# Mutating a minibinder against a Sulfurospirillum hydrolase

The target is a hydrolase from Sulfurospirillum, or possibly one domain of it.

Target sequence: MKKVYIIHGYFASPSDHWFPWFVEKVHAMYGIEVEVLRMPTPETPHVEVWLEKLRDKIGTPTNETFIIAHSLGCITLLRYLNSFQESFALGGMILVSPFDKPLEIFPNLDPFVDTKLDYAKLSRNILQKHVIFSDNDMYVPSFISKELGSKLDSALLEIPRGGHFLGIEGFEMFPELYEVFRQMMSKY

Starting minibinder: SEERRRRLVATVQEIGRENMSTVDVDTDWTLFTRGVNAEANAQATAISDRFWSNVAAAVRADEAE

Structure prediction before any mutation:
């Protein structure tokens, strides 16, 4: 039974940006009910609390678990998966504007990136890995997302003028993300 | 410069505090964003959109200087 989750980012909620559109699109095309996790206190996020949310909602992933994450949600997911001492399996992940380094404009988010990730472990235990980023993200420098994707041995998709993929930047629909998701699911 | 970066960060942090102060002390952002109905969801999205709009304006103003 396939499970699909969305992990939103900083100062966000499940009703933001492209999340509702993606939920409806996947439901229409696959009959899958995508769960957008409601991350606690997204205006003052705490890494331990966010990790606990993933533990409570996702638990131990399987090769039939698929996760889409945005921005701060990406590093939260990677830290969660990195915490498994034994091997784990994840069917696939799509990281939108991910970062694993401090962001100049948001030093309050530094606690989320103050850990070392075992990129080799993450890479070999996640069956399909995709990173989507833009060339003009005002908050997450594009090279950070690209280098992170390379460290994970992920497929990379650069979207010209995608910004940070916010609803106010025109991303209330995100067909490029759906196409990546469709391609990912076609291999199962 | 480092001085301009610190001023921008301070502005962004103030935007975050000001944005949440307009939610009202009687409104729990966590409860408000629990997705209890369409109106609550619309208000959560409005709070998020306002924050990101104001931060974008601050970043653009800094870059123009």
């Amino acid at each position: 039974m396939k499970k699909v989750y969305i992990i939103h980012g900083y100062f966000a909620s499940p009703s933001d940006h492209w999340f509702p559109w993606f939920v409806e699109k996947v439901h229409a095309m696959y009959g899958i009910e995508v769960e957008v996790l409601r991350m606690p206190t997204p205006e003052t996020p705490h890494v331990e609390v966010w990790l606990e949310k993933l533990r409570d909602k996702i638990g131990t992933p399987t090769n039939e678990t698929f996760i889409i994450a945005h921005s701060l949600g990406c590093i939260t997911l990677l830290r969660y998966l990195n915490s498994f001492q034994e091997s784990f399996a994840l069917g696939g992940m799509i990281l939108v504007s991910p970062f694993d380094k401090p962001l100049e404009i948001f030093p309050n988010l530094d606690p989320f990136v103050d850990t070392k990730l075992d990129y080799a472990k993450l890479s070999r235990n996640i069956l399909q890995k995709h990173v989507i980023f833009s060339d003009n993200d005002m908050y997450v420098p594009s090279f950070i997302s690209k280098e992170l994707g390379s460290k994970l041995d992920s497929a990379l998709l650069e979207i010209p003028r995608g910004g940070h993929f916010l609803g106010i930047e025109g991303f209330e629909m995100f067909p490029e993300l759906y196409e990546v998701f469709r391609q990912m699911m076609s291999k199962y | 410069s480092e001085e301009r970066r610190r001023r921008l960060v301070a502005t962004v942090q103030e935007i975050g505090r000001e944005n949440m102060s307009t939610v009202d002390v009687d409104t729990d952002w966590t409860l408000f964003t629990r997705g209890v109905n369409a109106e609550a969801n619309a208000q959560a999205t409005a709070i998020s959109d306002r924050f990101w709009s104001n931060v974008a304006a601050a970043v653009r103003a800094d870059e123009a200087e």

Every structure and outcome described here comes from computational prediction, and none has been measured.

## 1. p.Val9Ala and p.Val55Ile

With p.Val9Ala and p.Val55Ile, the variant is a poorer predicted binder than the starting design. Val9, in the binder's first helix, rests on the target's Ile105 and Pro107. Alanine reaches only Pro107, although the binder's Leu8 now meets Ile105. In the second helix, Ile55 packs against the target's Tyr139 as valine does. Thinner hydrophobic packing at position 9 is a plausible cause, but the mutations are not tested separately. Neither is kept.

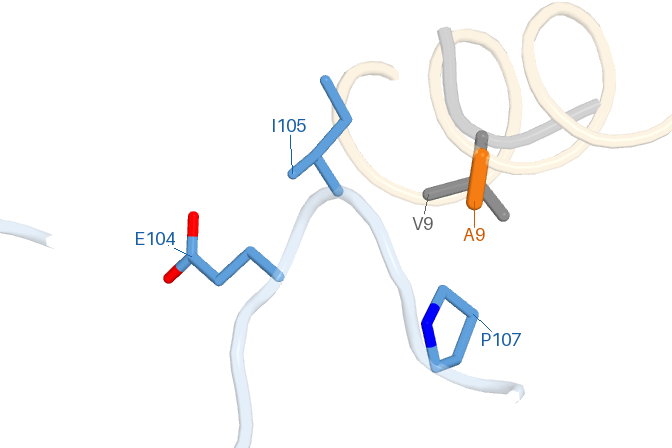
p.Val9Ala beside the target's Glu104, Ile105 and Pro107, with the old side chain gray, the new one orange and target residues blue. Dashes in these pictures mark polar contacts in a single prediction; the text counts only contacts that most of the models share.

## 2. p.Phe51Ile

The mutation p.Phe51Ile gives a far poorer predicted binder. Phe51, in the binder's second helix, packs against the target's aromatic pair Tyr10 and Phe11. The variant cannot be placed reliably on the target, so there are no new contacts to inspect. Isoleucine is hydrophobic too, which suggests that the size and flat shape of the ring matter. Phe51 stays.

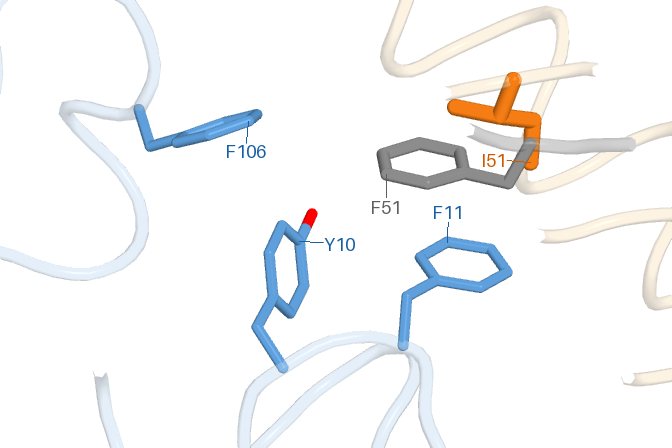
p.Phe51Ile laid onto the earlier design's pose, with the target's Tyr10, Phe11 and Phe106.

## 3. p.Ala44Leu and p.Phe51Trp

Combining p.Ala44Leu with p.Phe51Trp produces a much poorer predicted binder, and both are dropped. Ala44, in the binder's second helix, only grazes the target's Ser13, Ser15 and Asp16. The variant has no trustworthy bound structure. Tryptophan's larger ring system may fit badly against the target's Tyr10 and Phe11, though this pairing cannot separate its effect from leucine's.

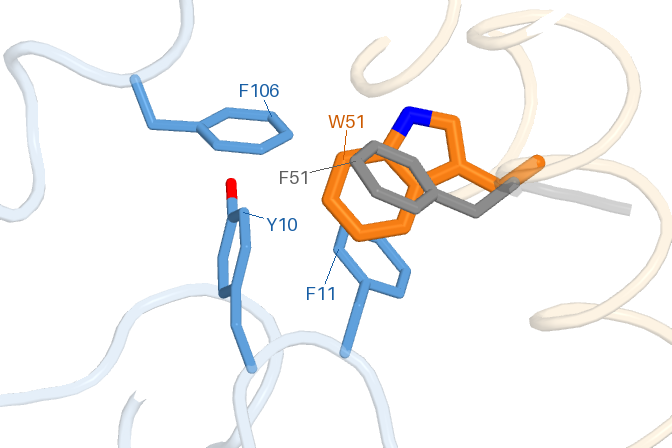
p.Phe51Trp laid onto the earlier design's pose, near the target's Tyr10, Phe11 and Phe106.

## 4. p.Thr30Leu and p.Thr45Asn

The pair p.Thr30Leu and p.Thr45Asn leaves predicted binding about the same. Thr30, in the binder's connecting loop, brushes the target's Thr41, while leucine finds no lasting partner. Thr45, in the second helix, hydrogen-bonds to the target's Ser15 and Asp16, and asparagine retains only the link to Asp16. The binder's Met20 also trades the target's Phe11 for Thr44. The Ser15 bonds appear dispensable in this combination, but the starting design remains the best design so far.

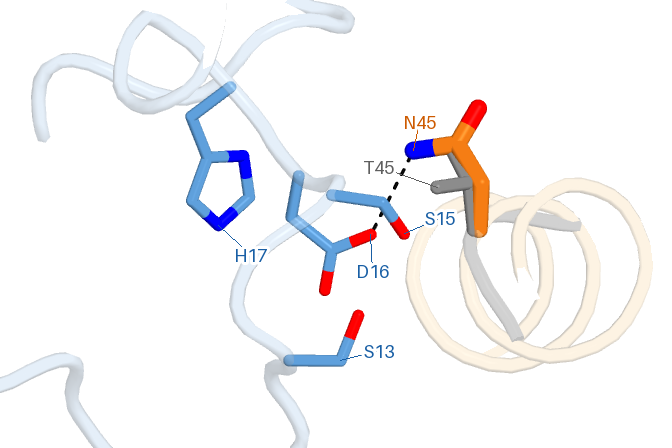
p.Thr45Asn with the target's Ser13, Ser15, Asp16 and His17.

## 5. p.Phe51Tyr

Introducing p.Phe51Tyr makes the design a far poorer predicted binder. Phenylalanine's packing on the target's Tyr10 and Phe11 gives way to an uncertain placement of the whole binder. Tyrosine adds only a hydroxyl, which may lack either room or a hydrogen-bonding partner in this hydrophobic setting. An aromatic ring alone seems insufficient, and Phe51 is retained.

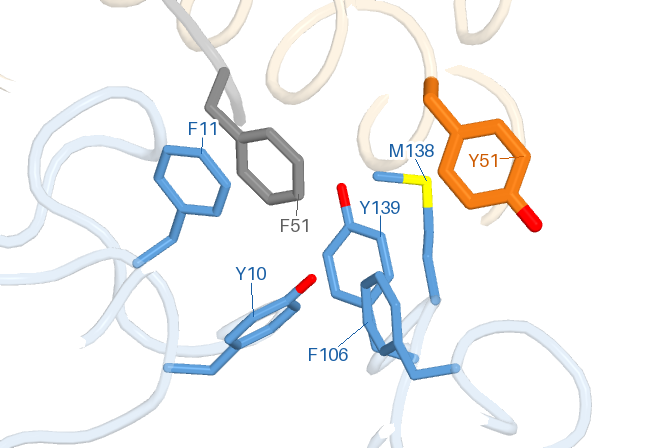
p.Phe51Tyr laid onto the earlier design's pose, among the target's Tyr10, Phe11, Phe106, Met138 and Tyr139.

## 6. p.Arg34Lys and p.Ser53Gln

Together, p.Arg34Lys and p.Ser53Gln give a comparable predicted binder. Both lie in the binder's second helix. Arg34 hydrogen-bonds through its backbone to the target's Arg38, whereas Lys34 makes only glancing contact. Gln53 is long enough to pack on the target's Ile168, which serine scarcely reaches. The loss and gain may cancel, or both may be minor. Neither mutation is carried forward.

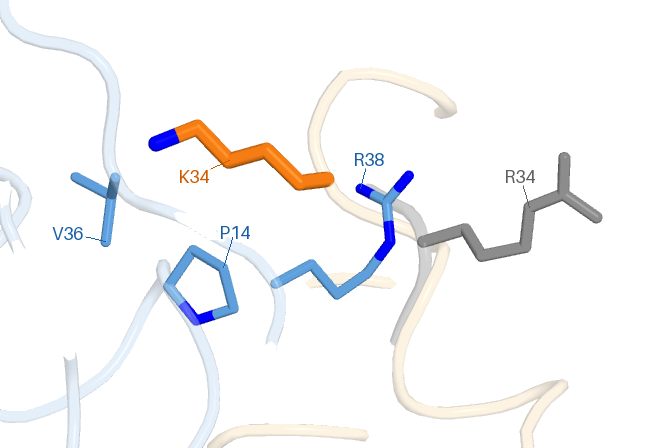
p.Arg34Lys near the target's Pro14, Val36 and Arg38, with the old binder laid onto the new pose.

## 7. p.Arg34Gln

With p.Arg34Gln alone, predicted binding is essentially unchanged. Glutamine removes the positive charge, and the backbone hydrogen bond to the target's Arg38 fades to a light touch. Since nothing else is mutated, that bond seems to contribute little. The mutation is not adopted.

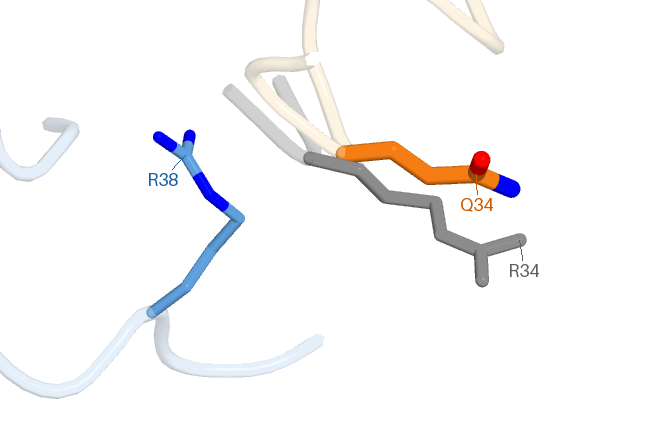
p.Arg34Gln beside the target's Arg38.

## 8. p.Gly35Glu and p.Phe51Leu

The variant carrying p.Gly35Glu and p.Phe51Leu is a much poorer predicted binder and is set aside. Gly35, early in the binder's second helix, lies at the fringe of the target's Arg38. Glutamate could in principle pair with that arginine, but no dependable complex emerges. Losing the ring against the target's Tyr10 and Phe11 is the likelier cause, given the other substitutions of Phe51, although glutamate may contribute.

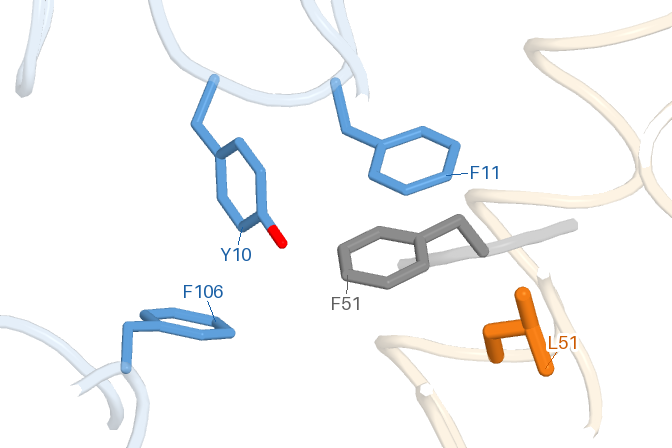
p.Phe51Leu laid onto the earlier design's pose, with the target's Tyr10, Phe11 and Phe106.

## 9. p.Arg34Asp

Reversing the charge with p.Arg34Asp yields neither a better nor a poorer predicted binder. The backbone bond to the target's Arg38 disappears, and aspartate forms no persistent contact despite its complementary charge. Positive, neutral and negative residues fare alike at binder position 34, suggesting that it is peripheral. Arg34 stays.

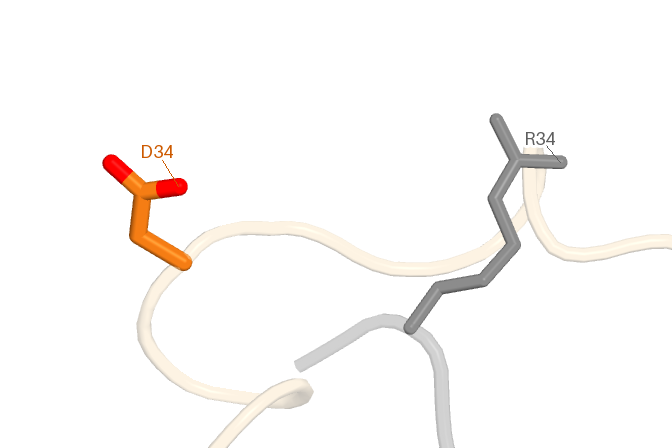
p.Arg34Asp with the old binder laid onto the new pose, and no target residue close enough to draw.

## 10. p.Phe32Arg and p.Ala44Leu

Pairing p.Phe32Arg with p.Ala44Leu gives a better predicted binder. At position 32 in the binder's loop, neither residue has a consistent target contact. Leu44 packs on the target's Ser13, which alanine only grazes. Elsewhere, the binder's Asn41 gains a hydrogen bond to the target's Arg38, and its Met20 shifts from the target's Phe11 to Thr44, as it does without benefit in variant 4.

Leucine may fill a gap, and arginine may suit an exposed loop better than phenylalanine, but the credit cannot be divided. Leucine's acceptance here also points to Trp51 as the trouble in variant 3. Both mutations are carried forward in what is now the best design so far.

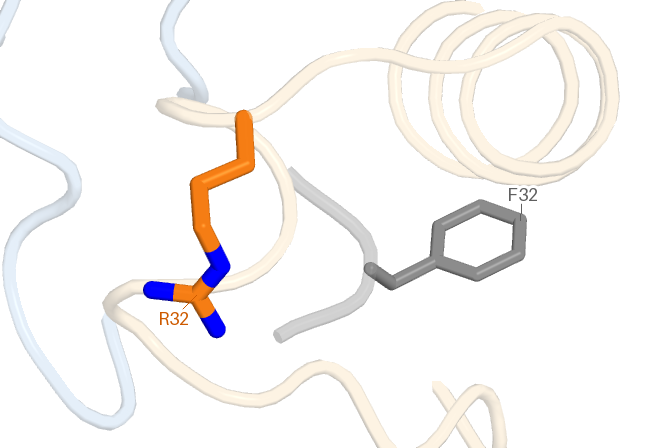
p.Phe32Arg with the old binder laid onto the new pose, and no target residue within drawing range.

## 11. p.Met20Arg

On this new background, p.Met20Arg results in a far poorer predicted binder. Met20, in the binder's loop, lies against the target's Glu43 and Thr44. Arginine might seem a natural partner for the glutamate, yet the variant has no well-defined position on the target. The site may need methionine's uncharged packing more than an opposite charge. Met20 is kept.

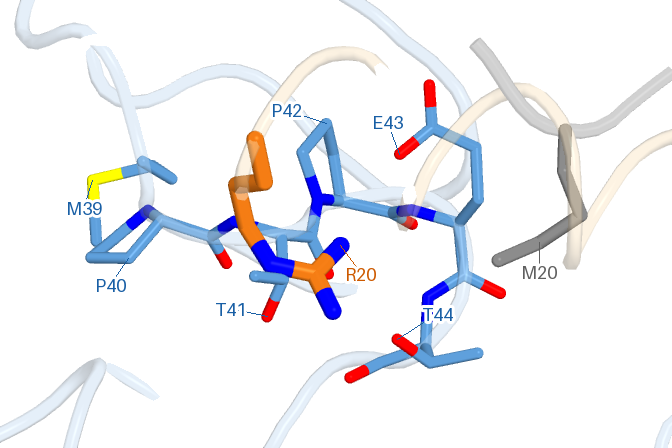
p.Met20Arg laid onto the earlier design's pose, along the target's Met39 to Thr44.

## 12. p.Val9Trp and p.Trp52Val

Applying p.Val9Trp and p.Trp52Val gives a much poorer predicted binder. Trp52, in the binder's second helix, nestles among the target's Tyr10, Phe11, Phe106, Tyr139 and Leu166 and hydrogen-bonds to the backbone of Phe11. Valine can neither fill that space nor donate a side-chain hydrogen bond. Tryptophan at position 9 may also crowd the target's Ile105 and Pro107. Without a reliable complex or separate variants, the blame is uncertain. Both mutations are discarded.

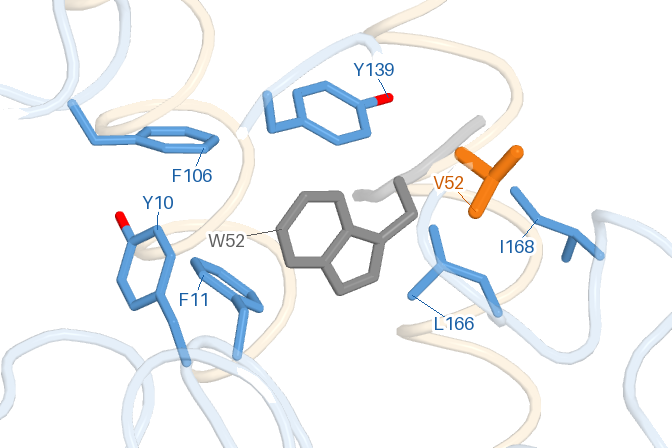
p.Trp52Val laid onto the earlier design's pose, amid the target's Tyr10, Phe11, Phe106, Tyr139, Leu166 and Ile168.

## 13. p.Gly16Tyr

The single mutation p.Gly16Tyr leaves a far poorer predicted binder than the best design so far. Gly16, in the binder's first helix, just meets the target's Phe11, and with tyrosine no convincing arrangement is found. Glycine's sparse contact need not mean spare room, since its lack of a side chain may be what lets the helix approach. Gly16 remains.

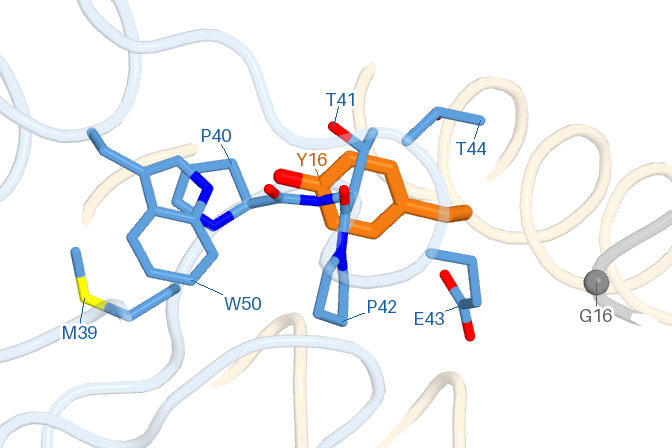
p.Gly16Tyr laid onto the earlier design's pose, near the target's Met39 to Thr44 and Trp50.

## 14. p.Val25Ile and p.Asn37Asp

Adding p.Val25Ile and p.Asn37Asp makes little difference to predicted binding. Val25, in the binder's loop, packs on the target's Arg38, while the larger isoleucine touches it only lightly. Position 37, in the second helix, has no stable target partner as either asparagine or aspartate. These conservative changes appear tolerated, but neither is taken forward.

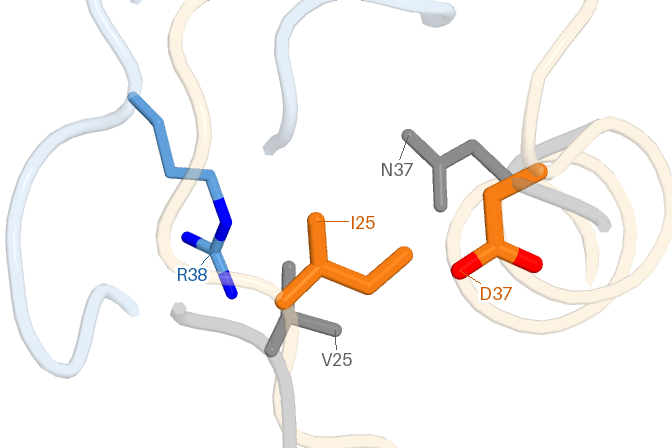
p.Val25Ile and p.Asn37Asp with the target's Arg38.

## 15. p.Leu44Asn

The mutation p.Leu44Asn gives a better predicted binder and is kept. Leucine's packing on the target's Ser13 is replaced by light contacts with Ser13, Asp16 and Arg38. The binder's Asn41 loses its packing on the target's Ser15 and its hydrogen bond to Arg38.

The gains lie in the binder's loop. Its Val25 backbone hydrogen-bonds to the target's Arg38, its Asp28 packs on the target's Leu37, and its Trp29 packs on the target's Pro14. Asparagine may suit these polar surroundings and allow the loop to settle, but its own contacts do not explain the improvement.

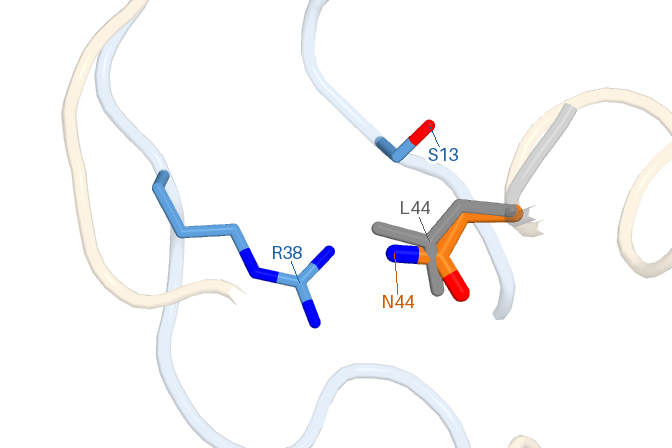
p.Leu44Asn beside the target's Ser13 and Arg38.

## The resulting design

Variant 15 is the best overall, carrying p.Phe32Arg and p.Ala44Asn relative to the start. It is a far better predicted binder than the starting design, with a confidently modelled interface.

Final sequence: SEERRRRLVATVQEIGRENMSTVDVDTDWTLRTRGVNAEANAQNTAISDRFWSNVAAAVRADEAE

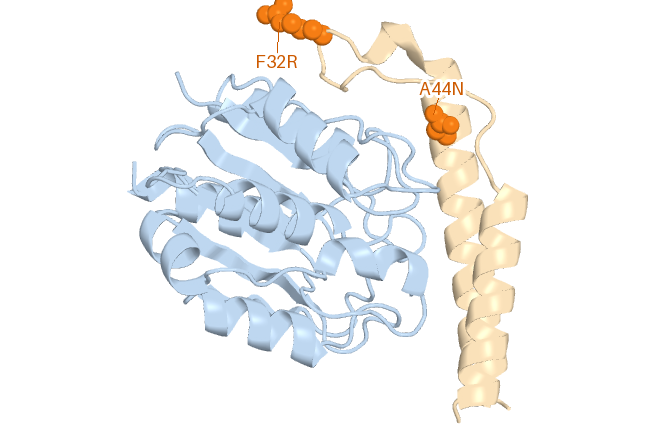
The whole final complex, with the target pale blue, the binder pale orange and the side chains that differ from the start as orange spheres.

## What this target wants from a binder

The predictions favor aromatic packing on the target's Tyr10 and Phe11, supplied by the binder's Phe51 and Trp52. Phe51 has the strongest support, since every replacement tried is a far poorer predicted binder. Trp52 has extensive contacts but is changed only alongside another residue. Nearby, modest hydrophobic side chains fit the models, with the binder's Val9 and Val12 on the target's Ile105 to Pro107 stretch and its Val55 on the target's Tyr139.

Around the target's Ser13 to Asp16, the predictions favor small polar residues. Asn44 improves on leucine, while the binder's Thr45 and Ser48 hydrogen-bond to the target's Asp16.

The final loop offers further contacts, not individually tested. The binder's Trp29 covers the target's Pro14, Pro20, Val23 and Val36. Its Asp28 forms salt bridges with the target's Lys53 and Lys57, despite lying near the like-charged Glu35, and its Arg32 now pairs with the target's Glu33.

The predictions argue against replacing Phe51, adding a bulky ring at Gly16 or exchanging Met20 for arginine. Changing the charge at binder position 34 offers no computed gain.